User: The target is Neoleukin-2/15: GSHMPKKKIQLHAEHALYDALMILNIVKTNSPPAEEKLEDYAFNFELILEEIARLFESGDQKDEAEKAKRMKEWMKRIKTTASEDEQEEMANAIITILQSWIFS
The starting design is a 79-residue minibinder: MKYPFLSTIEDATEEDVEKQIDIYLELLKNTKKAKEYKEILKLFDEMRENHKQGKKFEKILKKIHKLILKLIFKKKKKQ

Computed backbone of the complex, before any changes:
């Protein structure tokens, strides 16, 4: 059986999905809520993914933990240097991975 | 827990469904002219109907997320 709390990962992943959609919407539409709200969503996103990675590591699911770490880096690039094509590719990957955890 | 997490709530109420829809509506407030917006509104109706029938939301939520991303990244289609 699984060595990690599946339901807890699902709850975290859904929260991360919400944060991701908010970050992407702010970044791509230039319709800010205040800039501090972007950084709040980004901080929460990273914190949640760190916890998801820790949970997967504790369950010996190293490949899944690596996905969480990559999504953190992808979102940082989306916010900063990625081209529009790279942003879209990484955003789709992030949402797909999160959906796989939410609906597992 | 600040937000409704509809996919993980076993006994979602009508209020839980509407709160989730309101979150998506806030994300979409600047895209109401897009063709995909009408598609998402239909998916909200499907969520409501599935809730009434005790059905799950996975397929509908995945479609909504995909359409939201399409709207976020589509610049040439006038949003």
């Amino acid at each position: 059986g699984s060595h990690m709390p599946k339901k807890k990962i699902q709850l975290h992943a859904e929260h991360a999905l919400y944060d991701a959609l908010m970050i992407l919407n702010i970044v791509k539409t230039n319709s800010p809520p205040a800039e501090e709200k972007l950084e709040d969503y980004a901080f929460n996103f990273e914190l949640i993914l760190e916890e998801i990675a820790r949970l997967f590591e504790s369950g010996d699911q190293k490949d899944e933990a690596e996905k969480a770490k990559r999504m953190k880096e992808w979102m940082k690039r989306i916010k900063t240097t990625a081209s529009e094509d790279e942003q879209e590719e990484m955003a789709n990957a992030i949402i797909t991975i999160l959906q796989s955890w939410i609906f597992s | 827990m600040k937000y409704p997490f509809l996919s993980t709530i076993e006994d979602a109420t009508e209020e839980d469904v509407e709160k989730q829809i309101d979150i998506y509506l806030e994300l979409l407030k600047n895209t109401k002219k897009a063709k995909e917006y009408k598609e998402i509104l239909k998916l909200f109706d499907e969520m409501r109907e599935n809730h009434k029938q005790g059905k799950k939301f996975e397929k509908i939520l995945k479609k909504i997320h995909k359409l939201i991303l399409k709207l976020i990244f589509k610049k040439k289609k006038k949003q």
Where do they meet?

Reply: On a mostly helical face of the target. The binder's N-terminal loop lies by target Glu14, His15 and Tyr18, helix 1 covers Tyr18 through Asn25, and helix 3 runs from Phe103 past Leu17 and Ile95 to Lys28 and Ala91. Nothing here is measured: the structures are predicted, and every effect on binding reflects a model's assessment of the interface.

User: What does the replacement Leu6→Met do in the binder's loop?

Reply: The variant is about as good a predicted binder as the start, which stays. Leu6 hydrogen-bonds to target Glu14 through its backbone, while Met only grazes Leu11 and Glu14. Binder Ser7 also loses its bond to Glu14, so these bonds seem dispensable.

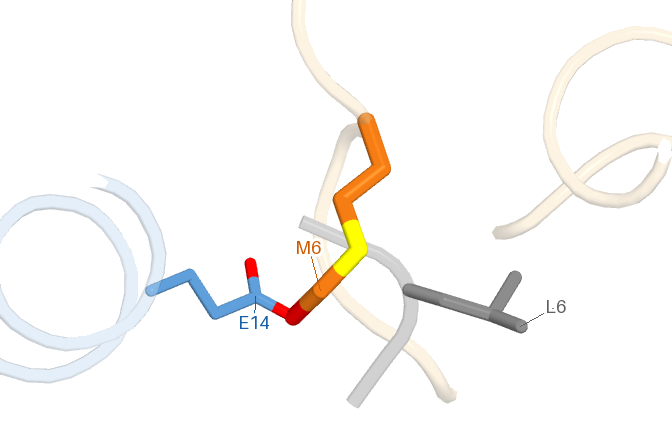
Leu6→Met near Glu14, overlaid on the new pose, with the old side chain gray, the new orange and target residues blue. Each close-up shows one of several predicted models, with close polar atoms joined by dashes; the text goes by what most predictions agree on, which may be fewer bonds.

User: What about Met1→Tyr, Glu58→Arg and Lys62→Asn?

Reply: That is a much poorer predicted binder. Tyr1 brushes target His15. In helix 3, both replacements keep contact with target Phe103, Arg58 bonds to its backbone, and Asn62 bonds to target Gln99. These gains leave the decline unexplained.

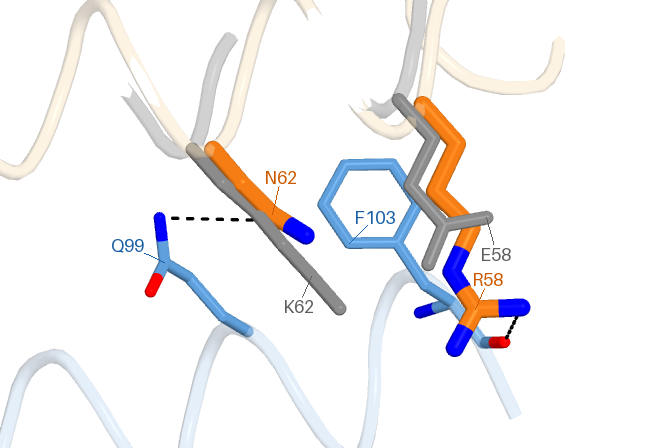
Lys62→Asn and Glu58→Arg beside target Gln99 and Phe103.

User: And Asn30→Ala, Lys62→Glu and Leu69→Ile?

Reply: Again the variant is a much poorer predicted binder than the start. Loop position 30 stays peripheral, and Glu62 still meets target Phe103. In helix 3, Ile69 keeps target Ile95 but loses Asn92. Its branched shape or the charge reversal at 62 could be responsible.

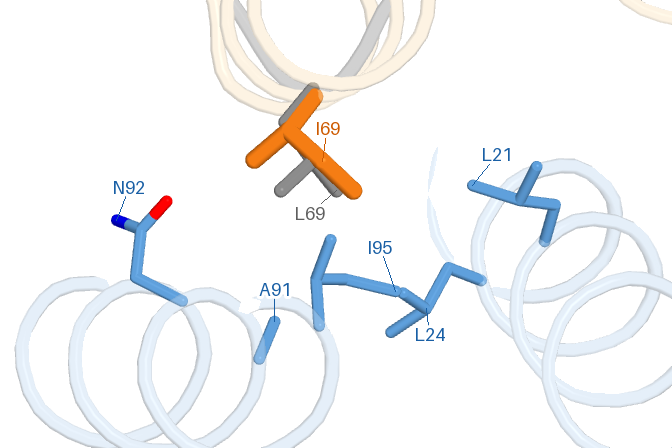
Leu69→Ile among target Leu21, Ala91, Asn92 and Ile95.

User: How do Tyr3→Val, Lys62→Val and Phe73→Thr fare?

Reply: They make a much poorer predicted binder. Both valines keep the old contacts and add others. But Phe73, in helix 3, rests against target Lys28, Gln87, Glu88 and Ala91, whereas small Thr hardly reaches Lys28. Losing the ring is a plausible cause.

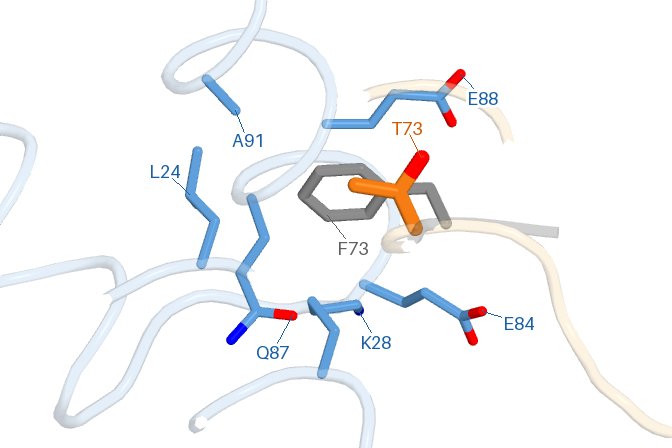
Phe73→Thr near target Lys28, Gln87, Glu88 and Ala91.

User: What happens with Gln20→Arg in helix 1?

Reply: This is a better predicted binder and becomes the current lead. Gln has no lasting target contact, while the longer, positive Arg forms a salt bridge with target Glu14, the likely source of the gain. The loop also rearranges, bringing binder Ile9 against target Glu14 and Phe103.

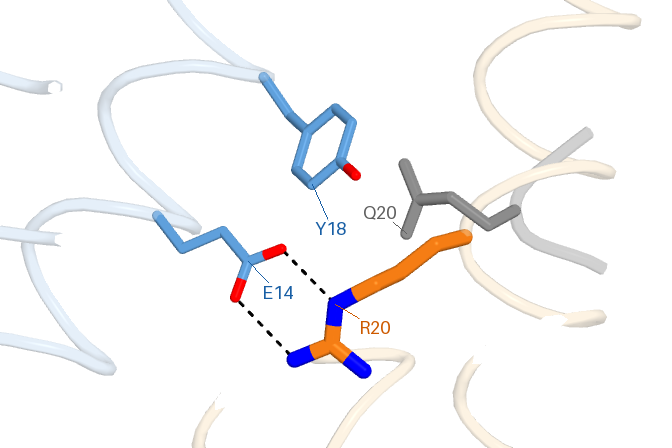
Gln20→Arg beside target Glu14 and Tyr18.

User: And adding Tyr24→Phe, Leu61→Met and His65→Ile?

Reply: The result is a better predicted binder, so all three enter the current lead. Phe24, in helix 1, stays against target Tyr18 without the old hydrogen bond. In helix 3, Met61 trades firm contact with target Phe103 for light touches, and Ile65 keeps target Leu17 but gives up the bond to Gln99. Nonpolar side chains may suit this hydrophobic patch, though no single replacement can be credited.

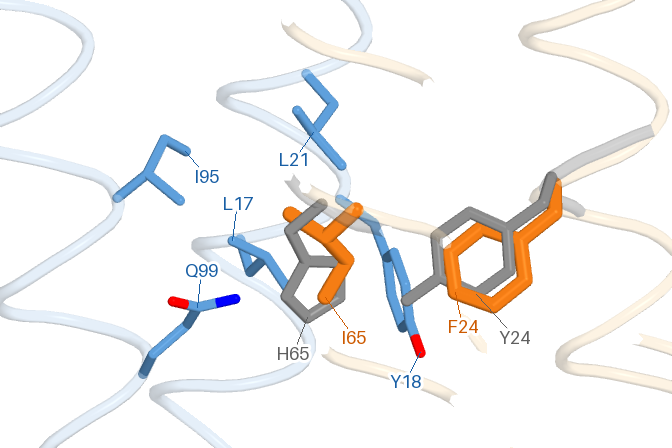
His65→Ile and Tyr24→Phe near target Leu17, Tyr18, Leu21 and Gln99.

User: What does Glu58→Asn do?

Reply: It gives a comparable predicted binder, and the current lead stays. Both side chains lie against target Phe103, so the negative charge appears unnecessary.

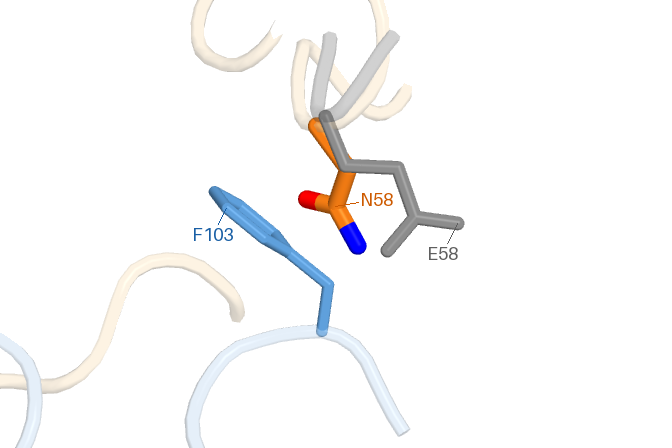
Glu58→Asn beside target Phe103.

User: What about Met1→Val, Arg20→Val and Met61→Ile?

Reply: The variant is a much poorer predicted binder. Position 1 remains out of contact, and Ile61 only skims target Phe103. Short, neutral Val20 cannot form the salt bridge to target Glu14, which probably contributes.

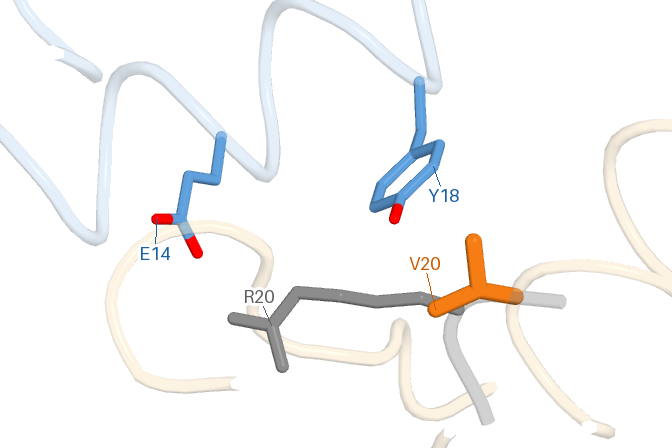
Arg20→Val near target Glu14 and Tyr18.

User: And Leu27→Val, in helix 1?

Reply: That makes a poorer predicted binder. Leu touches target Leu21 and Met22 and has a backbone hydrogen bond to Asn25. Val keeps only Met22, suggesting that this nonpolar surface needs leucine's reach.

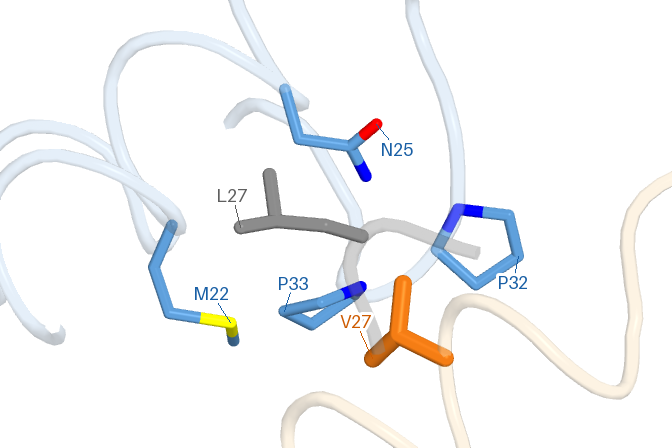
Leu27→Val, overlaid on the new pose, near target Met22 and Asn25.

User: How about Arg20→Gln, Phe24→Tyr and Glu58→Asp?

Reply: This variant is a much poorer predicted binder, and it sits differently. Asp58 still meets target Phe103, but Gln20 loses the bridge to target Glu14 and Tyr24 leaves target Tyr18. Either loss could matter.

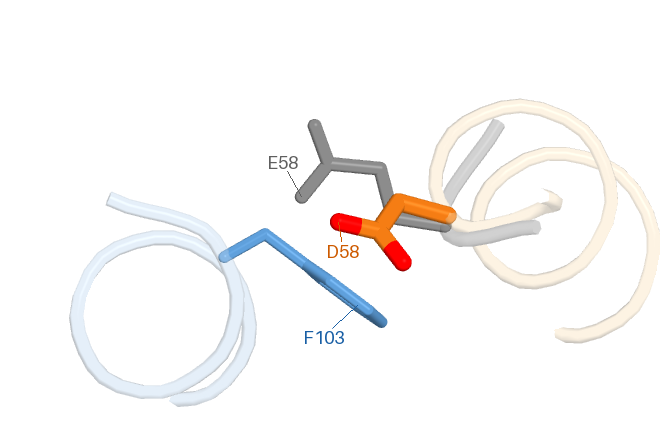
Glu58→Asp beside target Phe103.

User: What comes of Ile23→Met, Met61→Leu and Ile72→Leu?

Reply: A much poorer predicted binder comes of it. Met23 keeps target Tyr18, and Leu72 keeps target Leu24, Asn25 and Lys28. Leu61 loses methionine's light contacts, and binder Tyr3 and Leu69 lose some packing, but these modest changes don't readily explain so large a drop.

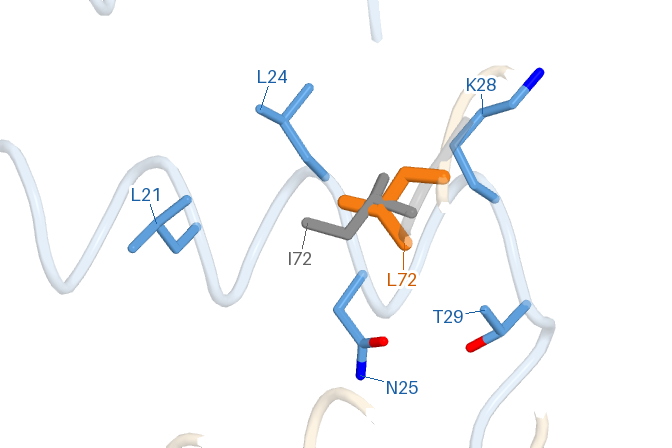
Ile72→Leu near target Leu24, Asn25 and Lys28.

User: And Asp11→Pro, Lys62→Phe and Phe73→Leu?

Reply: Together they give a much poorer predicted binder, in an altered position. Pro11 removes the loop's salt bridge to target Lys7. Phe62 adds target Gln99 to its Phe103 contact, while Leu73 keeps target Glu88 and Ala91 but loses Lys28 and Gln87. The lost charge and lost ring are both suspects.

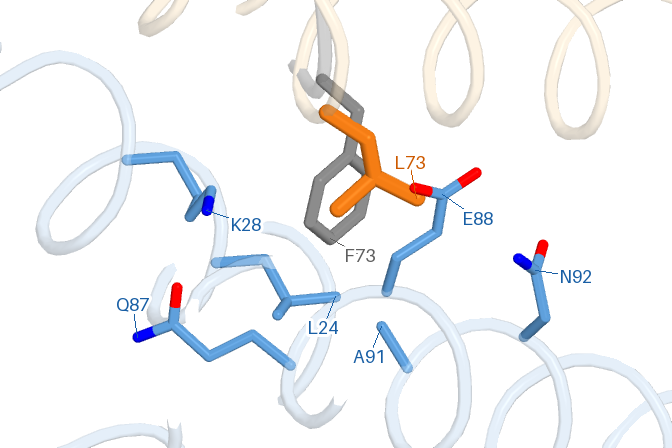
Phe73→Leu near target Lys28, Gln87, Glu88 and Ala91.

User: What does Phe73→Tyr do by itself?

Reply: It yields a much poorer predicted binder. Tyr holds none of phenylalanine's contacts, the binder moves, and its loop comes off target His15. Only a hydroxyl is added, so the spot around target Ala91 may lack room or a hydrogen-bonding partner for it.

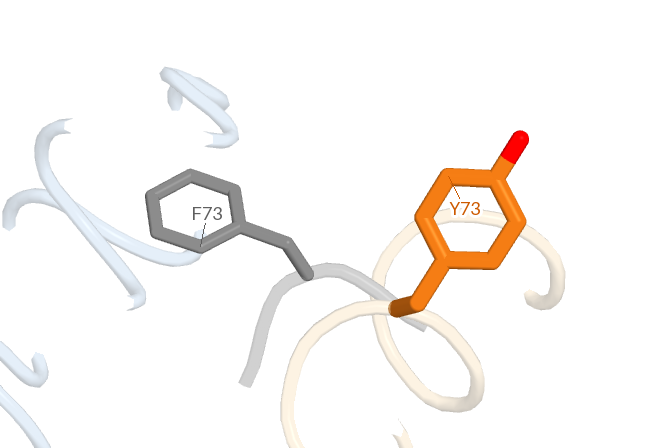
Phe73→Tyr, overlaid on the new pose, with no target residue near enough to draw.

User: What about Arg20→His, Met61→Val and Phe73→Leu?

Reply: The variant is a poorer predicted binder. His20 swaps the salt bridge for hydrogen bonds to target Glu14 and Tyr18, and Val61 settles against target Phe103. Leu73 retains only target Glu88. The new contacts apparently don't make up for the losses.

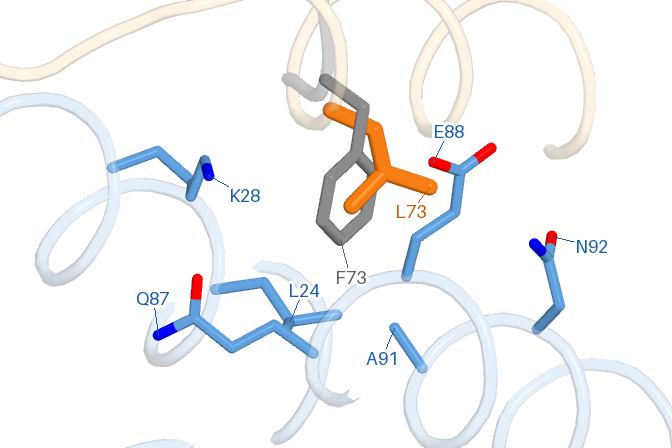
Phe73→Leu with target Lys28, Gln87, Glu88 and Ala91.

User: And Asp11→Glu, Leu27→Thr and Ile68→Leu?

Reply: That combination is a much poorer predicted binder. Glu11 loses the bridge to target Lys7 despite keeping the charge. Thr27, short like Val, holds only target Met22, although Leu68 in helix 3 meets target Leu21 more fully. The binder moves, with its loop now at target Tyr41 and Ile48, so blame is hard to assign.

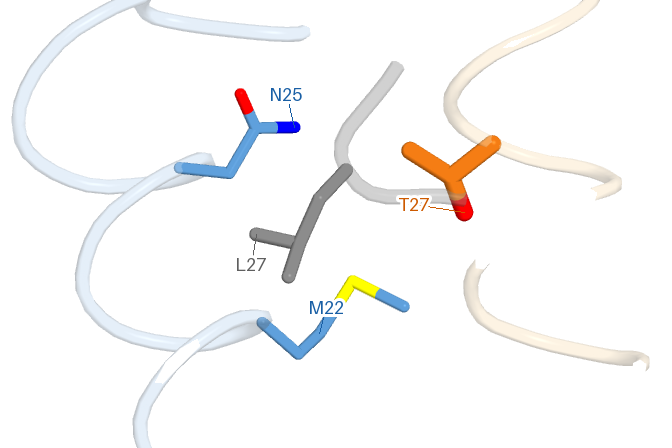
Leu27→Thr, overlaid on the new pose, near target Met22 and Asn25.

User: How do Tyr3→Arg, Asn30→Gln and Ile72→Ala fare?

Reply: They produce a much poorer predicted binder, docked differently. Tyr3 lies against target His15 and Tyr18 and hydrogen-bonds to Asp19, whereas Arg pairs with Asp40 instead. Gln30 loses a faint touch on target Ser31, and Ala72 loses target Asn25. The new salt bridge seems a poor trade for the loop's aromatic anchor.

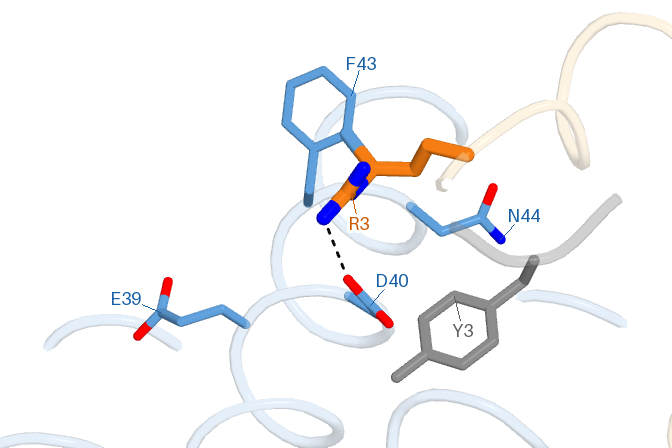
Tyr3→Arg, overlaid on the new pose, near target Asp40 and Phe43.

User: What about Pro4→Gly, Ile9→Pro and Lys66→Asn?

Reply: This is a much poorer predicted binder. Positions 4 and 66 have no lasting target contact before or after. Pro9 gives up target Glu14 and Phe103, the binder moves, and its Tyr3 loses hold. Relocating a proline may reshape the loop.

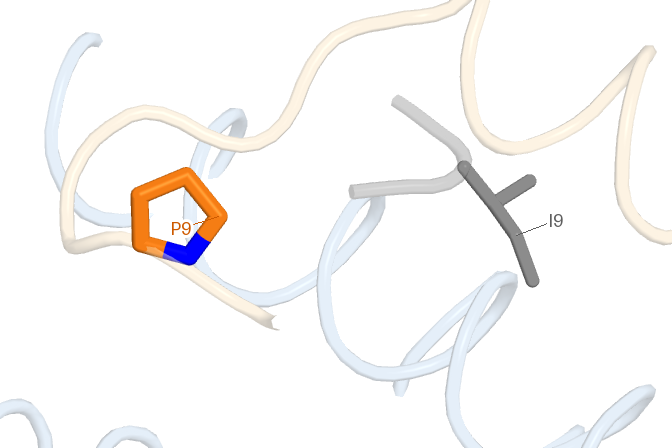
Ile9→Pro, overlaid on the new pose, with no target residue near enough to draw.

User: And Ile9→Pro with Lys59→Asp and Phe73→Leu?

Reply: The outcome is a much poorer predicted binder with a changed placement. Position 59 stays off the interface, Pro9 loses isoleucine's contacts, and Leu73 keeps only target Ala91. Weakening two separate anchors may account for it.

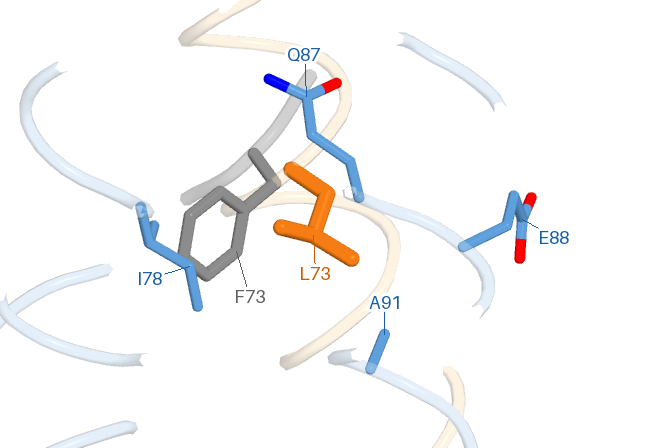
Phe73→Leu, overlaid on the new pose, near target Gln87, Glu88 and Ala91.

User: What do Ser7→Asn, Ile9→Val and Asn50→Leu do?

Reply: They make a much poorer predicted binder. Asn7 loses a slight contact with target Leu11, and position 50, in helix 2, remains out of contact. The binder moves, and Val9 leaves target Glu14 and Phe103 for Leu47, Ile48 and Glu51. Isoleucine's extra carbon may help seat the loop, though this is not isolated.

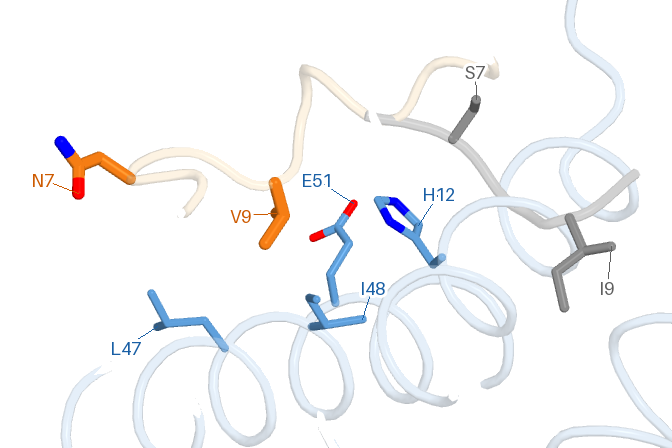
Ile9→Val and Ser7→Asn, overlaid on the new pose, near target Leu47, Ile48 and Glu51.

User: Which design is best overall?

Reply: The one carrying Gln20→Arg, Tyr24→Phe, Leu61→Met and His65→Ile. It is a far better predicted binder than the start, with a confidently modelled interface.

Its sequence is: MKYPFLSTIEDATEEDVEKRIDIFLELLKNTKKAKEYKEILKLFDEMRENHKQGKKFEKIMKKIIKLILKLIFKKKKKQ

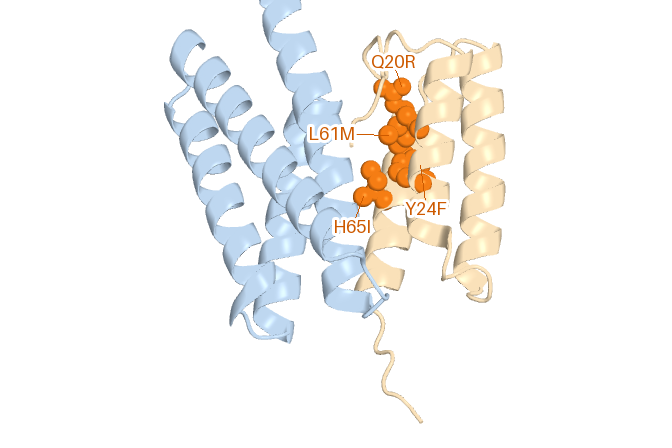
The final complex, with the target pale blue, the binder pale orange and side chains that differ from the start as orange spheres.

User: So what does this target want from a binder?

Reply: The predictions favor a nonpolar center with well-placed charges beside it. Single replacements give the clearest evidence: Arg at binder position 20 to pair with target Glu14, Leu at 27 to span target Leu21 and Met22, and Phe at 73 against target Lys28, Gln87, Glu88 and Ala91.

With less certainty, they favor nonpolar binder residues Ile23, Phe24, Met61, Ile65, Leu69 and Ile72 along the target's helices. In the binder's loop, they favor aromatic Tyr3 and Phe5 at target His15 and Tyr18, Ile9 at target Phe103, and Asp11 opposite target Lys7. Binder positions 6 and 58 tolerate Met and Asn, respectively, while every variant replacing Lys62 is a much poorer predicted binder, always with other changes present.

The predictions argue against shortening binder position 27, removing the charge at 20, putting proline at 9, and shrinking or hydroxylating the ring at 73.